Student: The target is a bacterial DUF4143 domain-containing protein, with this sequence: MVPLWFWRTVQGTEVDLLVEHGGRLIAIETKFTENPDHSALKGIKALKRFYGEALFEKGYIACRTQSPFPLDKDVEALPVSHIDQYLE

The starting nanobody, numbered sequentially along the chain, is: QVKLEESGGGLVQAGGSLRLSCAASGRTFSIDIMGWFRQTPGKERELVAAISTRSGSTHYADSVKGRFTISRDNAKSTVYLQMNSLKPEDTAVYYCAALELGRGRIYWGPGTQVTVSS

Folding the sequences together gives this model.
């Protein structure tokens, strides 16, 4: 079982799921859309500023897309089924 | 609340070694990651090494791989940074950090100066 957290700052910035992996951080957001845009990165960008980019490994936007695609250099949109590897 | 105190900094010649310690006190059971950052004047703080308090897995900045080792005491909330083969570019203030992911917190120590003379 991998450790998972809902991440929220006192200022109310949130990321749905935060995973600790190898001493670094993986973030997972969930969006009910086939085509998330860059506004979906808001929480992940806040996380990176808060803990530092060097501790951030990768981000995922779990959504209704049929196949993975990049949203940013270190953030990928992917089908919800692809996040199983971080939940088990 | 978590309080961090670093020790072990100082002056050392290039090629030498130092061992930094970071003692955490307070509500330490909620800390998920501990690590070391460093900062030189005019630059942002950069990650040096991190360790998971859950699994013991480690991560290192490329510039220190093979020379620095992060570890923790099994029974205590204390982490160490063993710094070998020190270079003048390792000169910086070294800060201990502790991350409480469940509450969206990061805790910093006051920092300890490491100076590597050529």
């Amino acid at each position: 079982m991998v450790p998972l957290w809902f991440w929220r700052t006192v200022q109310g910035t949130e990321v749905d799921l935060l995973v600790e992996h190898g001493g670094r951080l993986i973030a997972i957001e969930t969006k009910f859309t086939e085509n998330p845009d860059h506004s979906a990165l808001k929480g992940i960008k806040a996380l990176k500023r808060f803990y530092g980019e060097a501790l951030f490994e990768k981000g995922y936007i779990a959504c209704r897309t049929q196949s993975p695609f990049p949203l940013d250099k270190d953030v990928e949109a992917l089908p919800v089924s692809h996040i199983d590897q971080y939940l088990e | 609340q978590v309080k961090l105190e670093e020790s072990g900094g100082g002056l050392v010649q290039a090629g030498g070694s130092l061992r930094l310690s970071c003692a955490a006190s307070g509500r330490t059971f909620s800390i998920d990651i501990m690590g070391w950052f460093r900062q030189t004047p005019g630059k942002e703080r950069e990650l040096v090494a991190a360790i998971s308090t859950r699994s013991g897995s480690t991560h290192y900045a490329d510039s220190v791989k093979g020379r620095f080792t992060i570890s923790r005491d099994n029974a205590k909330s204390t982490v160490y940074l063993q710094m070998n083969s020190l270079k003048p570019e390792d000169t910086a203030v070294y800060y201990c950090a502790a991350l409480e992911l469940g509450r969206g917190r990061i805790y910093w120590g006051p920092g300890t100066q490491v100076t590597v003379s050529s």

Tutor: All structures and binding changes here come from a computational model, not from measurements.

Student: Is the S57T mutant predicted to be a worse binder than the starting design?

Tutor: Yes, it binds worse in the model. S57 in CDR2 rests against the target's loop residue G22, and with threonine no reliable pose emerges. The extra methyl may fit awkwardly in this particular setting, but the contacts cannot confirm that. The starting design remains the reference, our best so far.

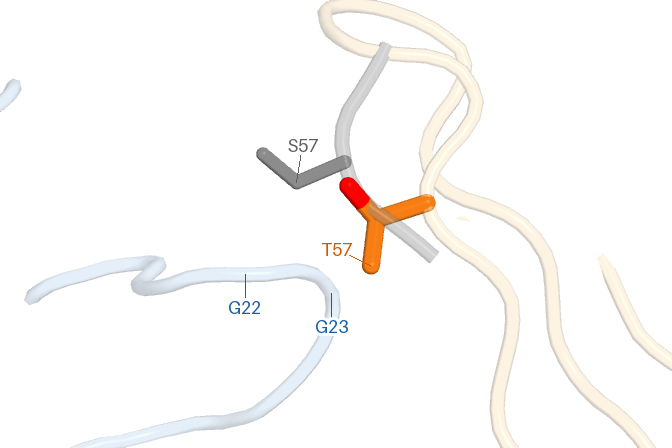
S57T near target G22 and G23, with the old side chain gray, the new one orange and target residues blue. Only one of the repeated predictions is pictured each time, with dashes for its possible hydrogen bonds; the discussion ignores those that don't recur across predictions.

Student: For predicted binding, is D32N an upgrade or a downgrade?

Tutor: An upgrade, and it becomes the reference. This CDR1 position lies against target W5 before and after, while the binder's I33 gains contact with target G23. A neutral amide may suit the aromatic neighbor better than a negative charge does.

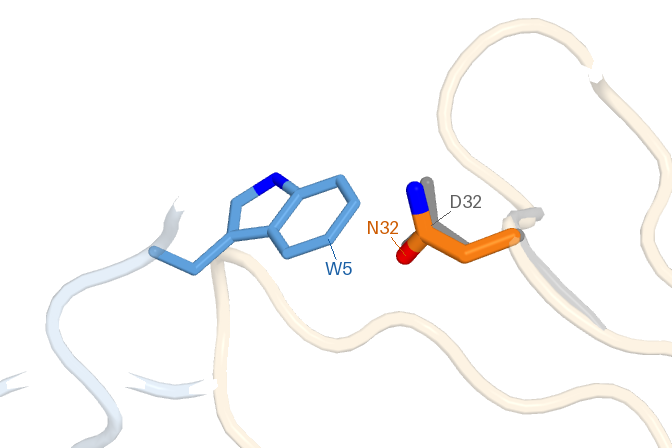
D32N beside target W5.

Student: Is S52N expected to bind more strongly than the reference?

Tutor: No, far more weakly, so we keep serine. Its hydroxyl, in CDR2, hydrogen-bonds to target E20. Asparagine can donate hydrogen bonds too, but the model cannot place this mutant with confidence, suggesting that the space requires something shorter.

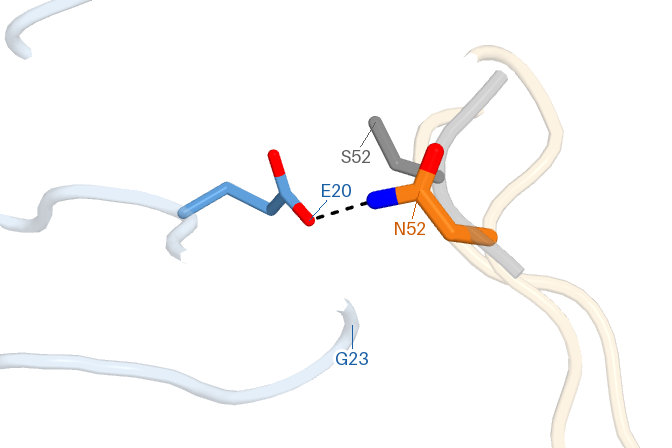
S52N with target E20 and G23.

Student: After A50S, does predicted binding go down?

Tutor: No, it goes up instead, and this mutant is the new reference. A50 in CDR2 only grazes target G23 and L55. Serine adds a hydrogen bond to the G23 backbone, and the binder's I33 gains contact with target R24 and L25. The small hydroxyl probably helps seat the binder against that loop.

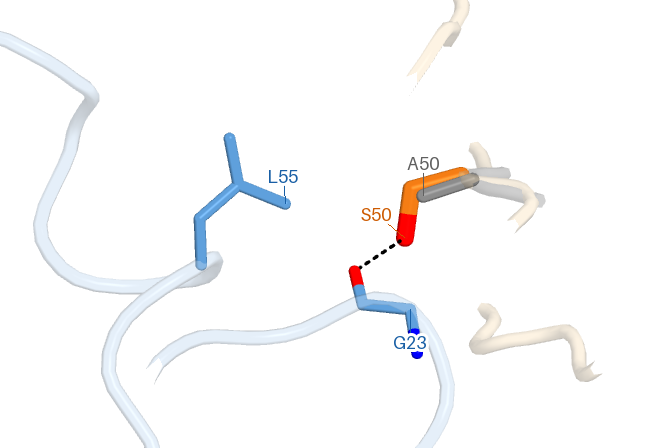
A50S with target G23 and L55.

Student: Does the model make R105A a worse binder?

Tutor: No, it binds about the same, and the reference keeps R105. This CDR3 residue hydrogen-bonds to target Y51 through its backbone, which alanine does equally well. The long, charged side chain appears to contribute little.

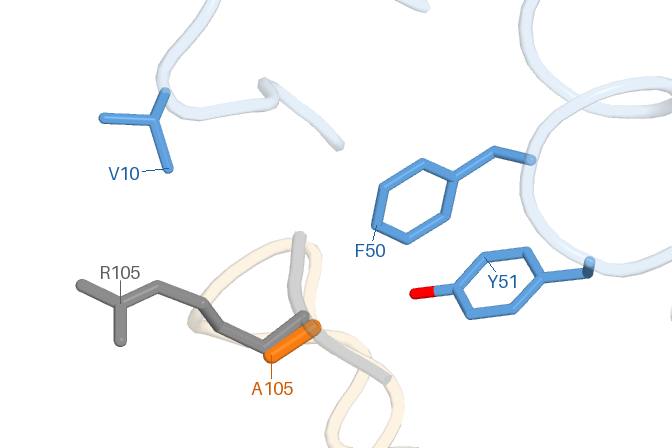
R105A with target V10, F50 and Y51.

Student: Are S52L, S57E, L101F and R105H together a predicted upgrade or downgrade?

Tutor: A large downgrade, so none is kept. In the reference, S52 bonds to target E20, S57 meets G22, and R105 bonds to Y51. L101 in CDR3 nestles among the target's hydrophobic W5, L18, L25 and Y51. The mutant has no dependable pose. Losing the hydroxyl at 52 is a plausible cause, but no single substitution can be blamed.

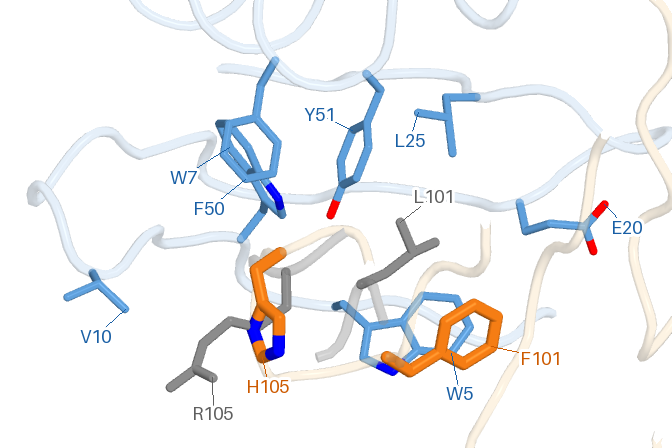
L101F and R105H, laid onto the reference pose, with target W5, W7, V10, E20, L25, F50 and Y51.

Student: Is E100T a stronger binder in the predictions?

Tutor: No, weaker, and E100 stays. This CDR3 glutamate only brushes target Y51. Threonine makes a backbone hydrogen bond to Y51, but the one from binder R105 disappears. That exchange does not clearly explain the decline, though it shows that a new bond need not be a net gain.

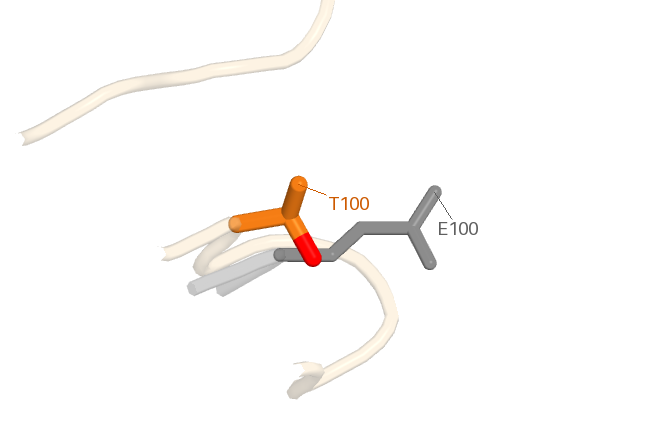
Close-up of E100T in the binder.

Student: With I51T, S55D, S57T and L99I combined, does modelled binding drop?

Tutor: No, it rises, and all four enter the reference. In CDR2, position 51 still skims target G23, and T57 now only lightly touches G22 and G23. S55 had no consistent contact, whereas D55 sits near the target's E20, normally an unfavorable pairing of like charges. In CDR3, I99 keeps leucine's hydrophobic contacts with target Y51 and L55.

Elsewhere, binder H59 gains a hydrogen bond to target R24, while L101 loses touch with L18 and R105 loses its bond to Y51. The H59 bond may help, but no one substitution earns the credit. S57T was unfavorable alone, so either its effect depends on context or the other changes outweigh it.

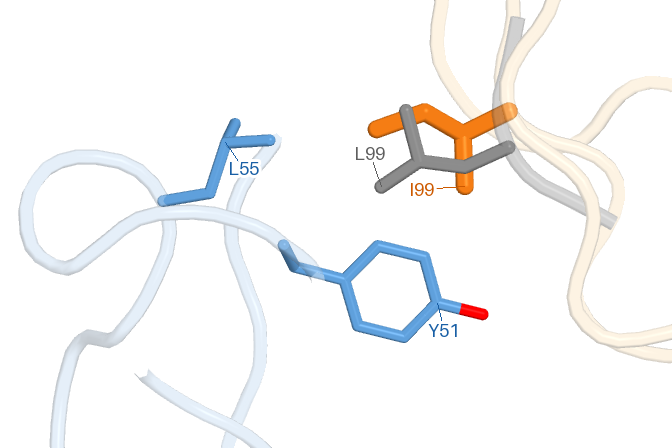
L99I with target Y51 and L55.

Student: Is a mutant with T51V, T57K, T58I and H59N expected to bind worse?

Tutor: Yes, far worse, and the reference stands. These CDR2 substitutions leave positions 51, 57 and 58 in marginal contact with the target's G22–G23 loop. N59 still lies against target R24 but lacks histidine's hydrogen bond. Binder I33 also loses L25, and L101 picks up E20. The missing bond is a suspect, though its effect is not isolated.

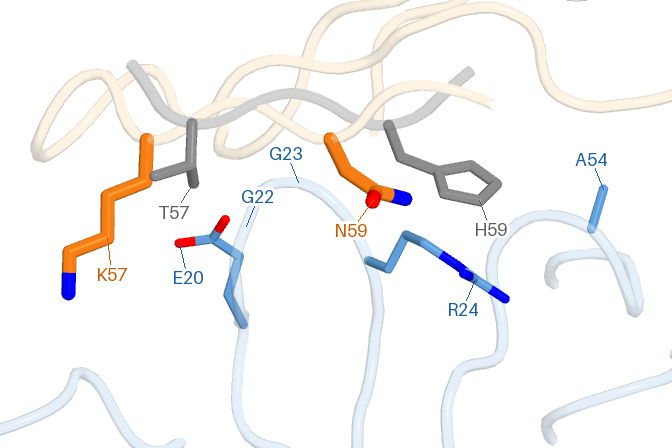
H59N and T57K with target E20, G22, G23, R24 and A54.

Student: Does the model rate I33V an upgrade or a downgrade?

Tutor: A downgrade, so isoleucine stays. I33 in CDR1 spans target E20, G23, R24 and L25. Valine, one carbon smaller, retains E20 and G23 but no longer reaches the others, which probably leaves the interface less well filled.

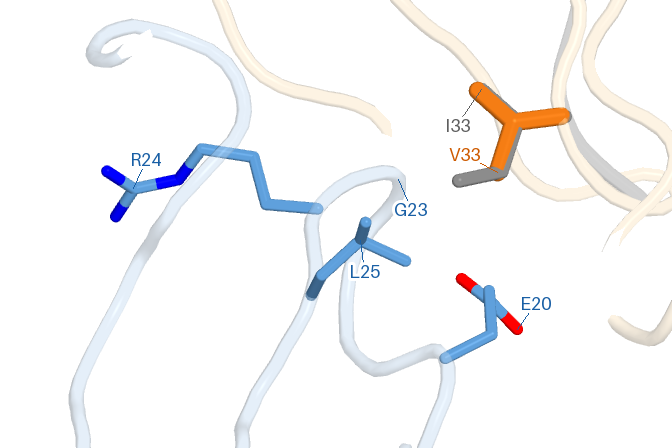
I33V with target E20, G23, R24 and L25.

Student: Is G104W predicted to be stronger than the reference?

Tutor: No, weaker, and we keep glycine. G104 in CDR3 has only glancing contact with target F50 and Y51. Tryptophan lies against F6, W7 and R8 and hydrogen-bonds to the F6 backbone. These added contacts don't explain the loss; perhaps the loop needs glycine's flexibility.

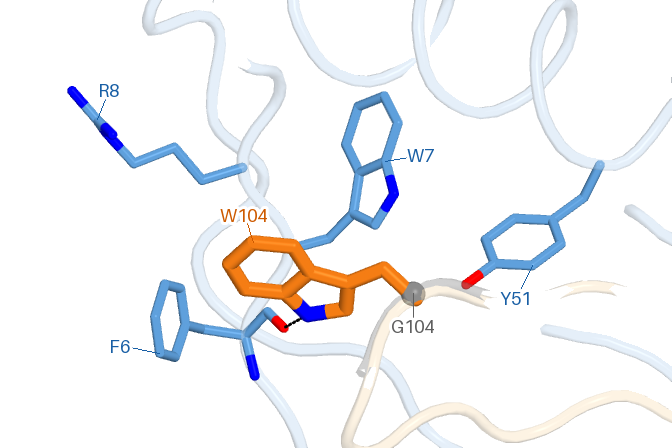
G104W with target F6, W7, R8 and Y51.

Student: After S52Y, does computed binding go down?

Tutor: Yes, sharply, so S52 remains. Tyrosine has a hydroxyl, but carries it on a large ring, probably too far out to reproduce serine's bond to target E20. No credible pose is found. As with asparagine, hydrogen-bonding ability alone seems insufficient.

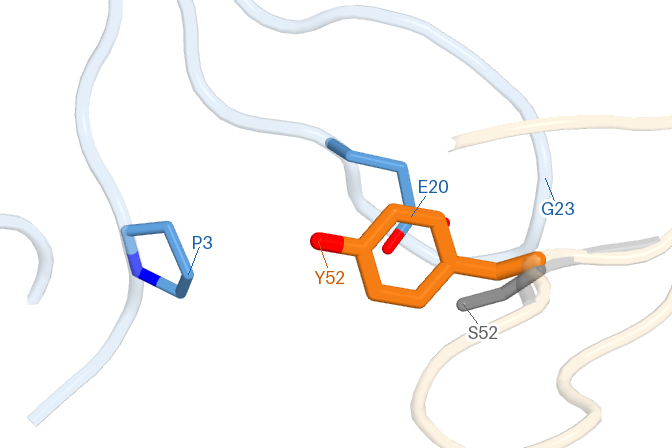
S52Y, laid onto the reference pose, with target P3, E20 and G23.

Student: Is R54P a worse binder in the model?

Tutor: Yes, much worse, and R54 stays. This CDR2 arginine leans on target P3, forms a salt bridge with E20 and hydrogen-bonds to the E20 backbone. Proline, uncharged and unable to donate a hydrogen bond, hardly reaches E20. Binder D55 is no longer near E20 either, but any relief from repulsion seems too small to compensate.

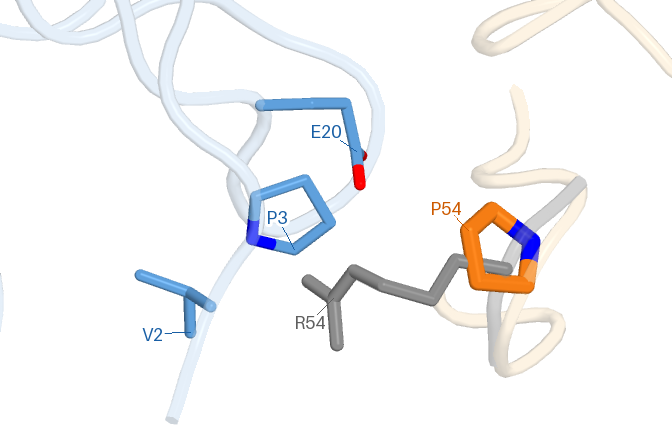
R54P with target V2, P3 and E20.

Student: Taken together, are N32K, S50H, I99Y and G104V an expected upgrade or downgrade?

Tutor: A steep downgrade, and none is carried forward. In the reference, N32 is by now just brushing target W5 and E20, S50 bonds to the G23 backbone, I99 meets Y51 and L55, and G104 grazes F50 and Y51. The mutant's placement is too uncertain to read contacts from. Every replacement is larger, so crowding is plausible, but I cannot say where.

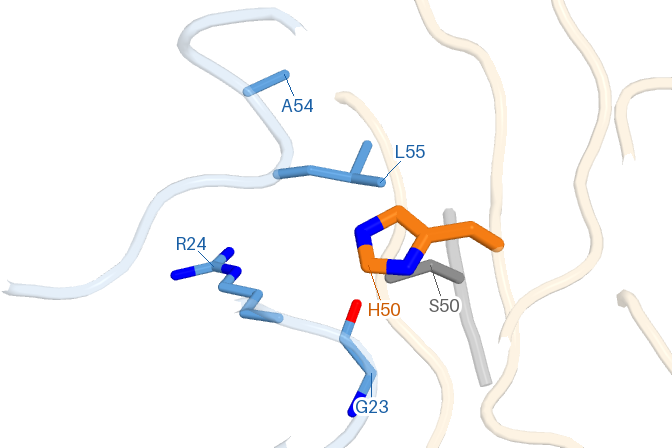
S50H with target G23, R24, A54 and L55.

Student: Does H59E give a stronger predicted binder?

Tutor: No, a far weaker one, so histidine stays. H59 both lies against target R24 and hydrogen-bonds to it. Glutamate looks like a natural partner for arginine, yet it yields no trustworthy pose. The ring's shape and bonding geometry may matter more than opposite charge, which would also fit the mutant containing H59N.

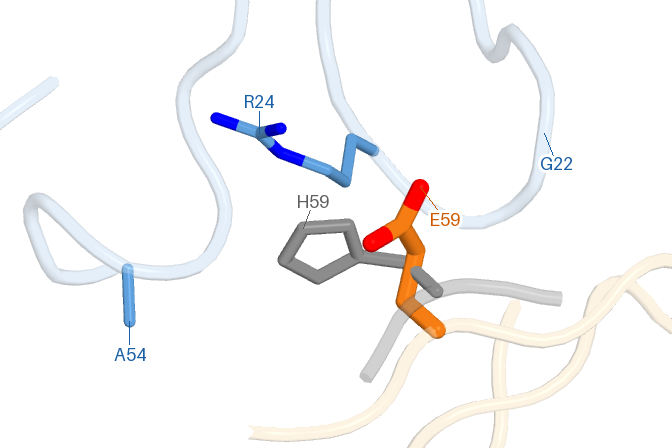
H59E with target G22, R24 and A54.

Student: With I33P, S52L, T57D and I106A, does predicted binding fall?

Tutor: Yes, a long way, and the reference is unchanged. The model cannot settle on a pose. The substitutions shrink I33, which reaches from target E20 to L25, and remove the hydroxyl that S52 offers E20. They also add charge at 57, near target G22 and G23, and trim I106 in CDR3, which contacts the aromatic F50 and Y51. Any of these could contribute.

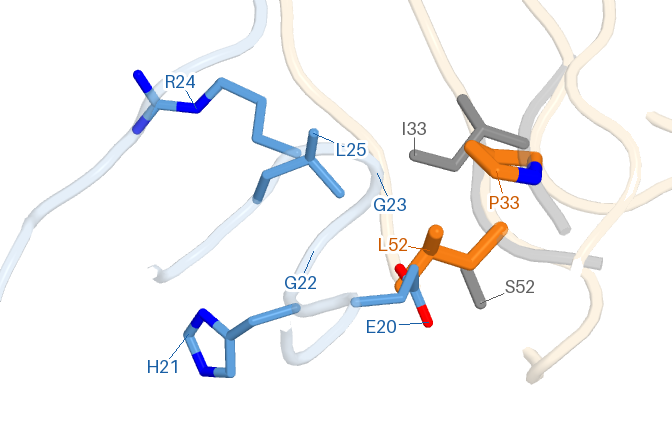
I33P and S52L, laid onto the reference pose, with target E20, H21, G22, G23, R24 and L25.

Student: Is I33W expected to bind worse than the reference?

Tutor: Yes, far worse, so I33 is retained. No convincing pose appears, presumably because the bulky ring cannot fit where isoleucine meets target E20, G23, R24 and L25. Since valine falls short, this spot seems to select for size as well as hydrophobicity.

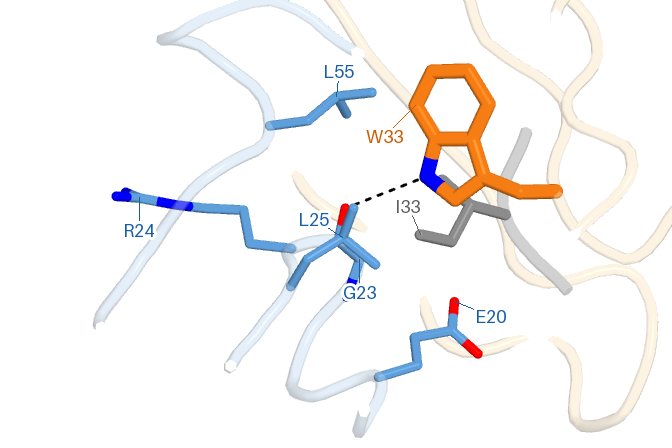
I33W with target E20, G23, R24, L25 and L55.

Student: Which design is best overall?

Tutor: The reference carrying D32N, A50S, I51T, S55D, S57T and L99I. It is predicted to bind far better than the start, with moderate confidence in its interface.

Its sequence is: QVKLEESGGGLVQAGGSLRLSCAASGRTFSINIMGWFRQTPGKERELVASTSTRDGTTHYADSVKGRFTISRDNAKSTVYLQMNSLKPEDTAVYYCAAIELGRGRIYWGPGTQVTVSS

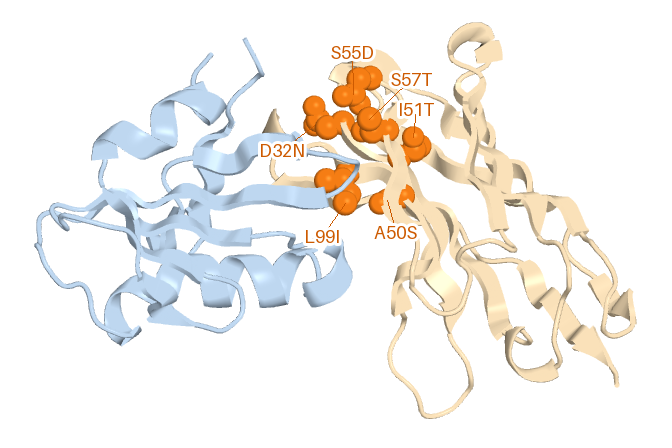
The final complex, with the target pale blue, the binder pale orange and side chains that differ from the start as orange spheres.

Student: What does this target want from a binder?

Tutor: Along the target's E20–L25 stretch, the predictions favor precisely sized partners: small hydroxyls at binder positions 50 and 52 for the G23 backbone and E20, arginine at 54 for E20, histidine at 59 for R24, and isoleucine at 33 to fill the space. At 32, they prefer neutral asparagine to aspartate.

The favored design also covers the target's hydrophobic surface. Binder I99 meets Y51 and L55, L101 meets W5, L25 and Y51, and I106 meets F50 and Y51. Framework F37 and L47 cover L55, with L47 also reaching A54. None of these is varied alone, so their ideal side chains are less certain.

The predictions argue against enlarging S52, resizing I33, or introducing proline at 54, glutamate at 59, threonine at 100 or tryptophan at 104. They favor a close fit over simply adding bulk or opposite charge.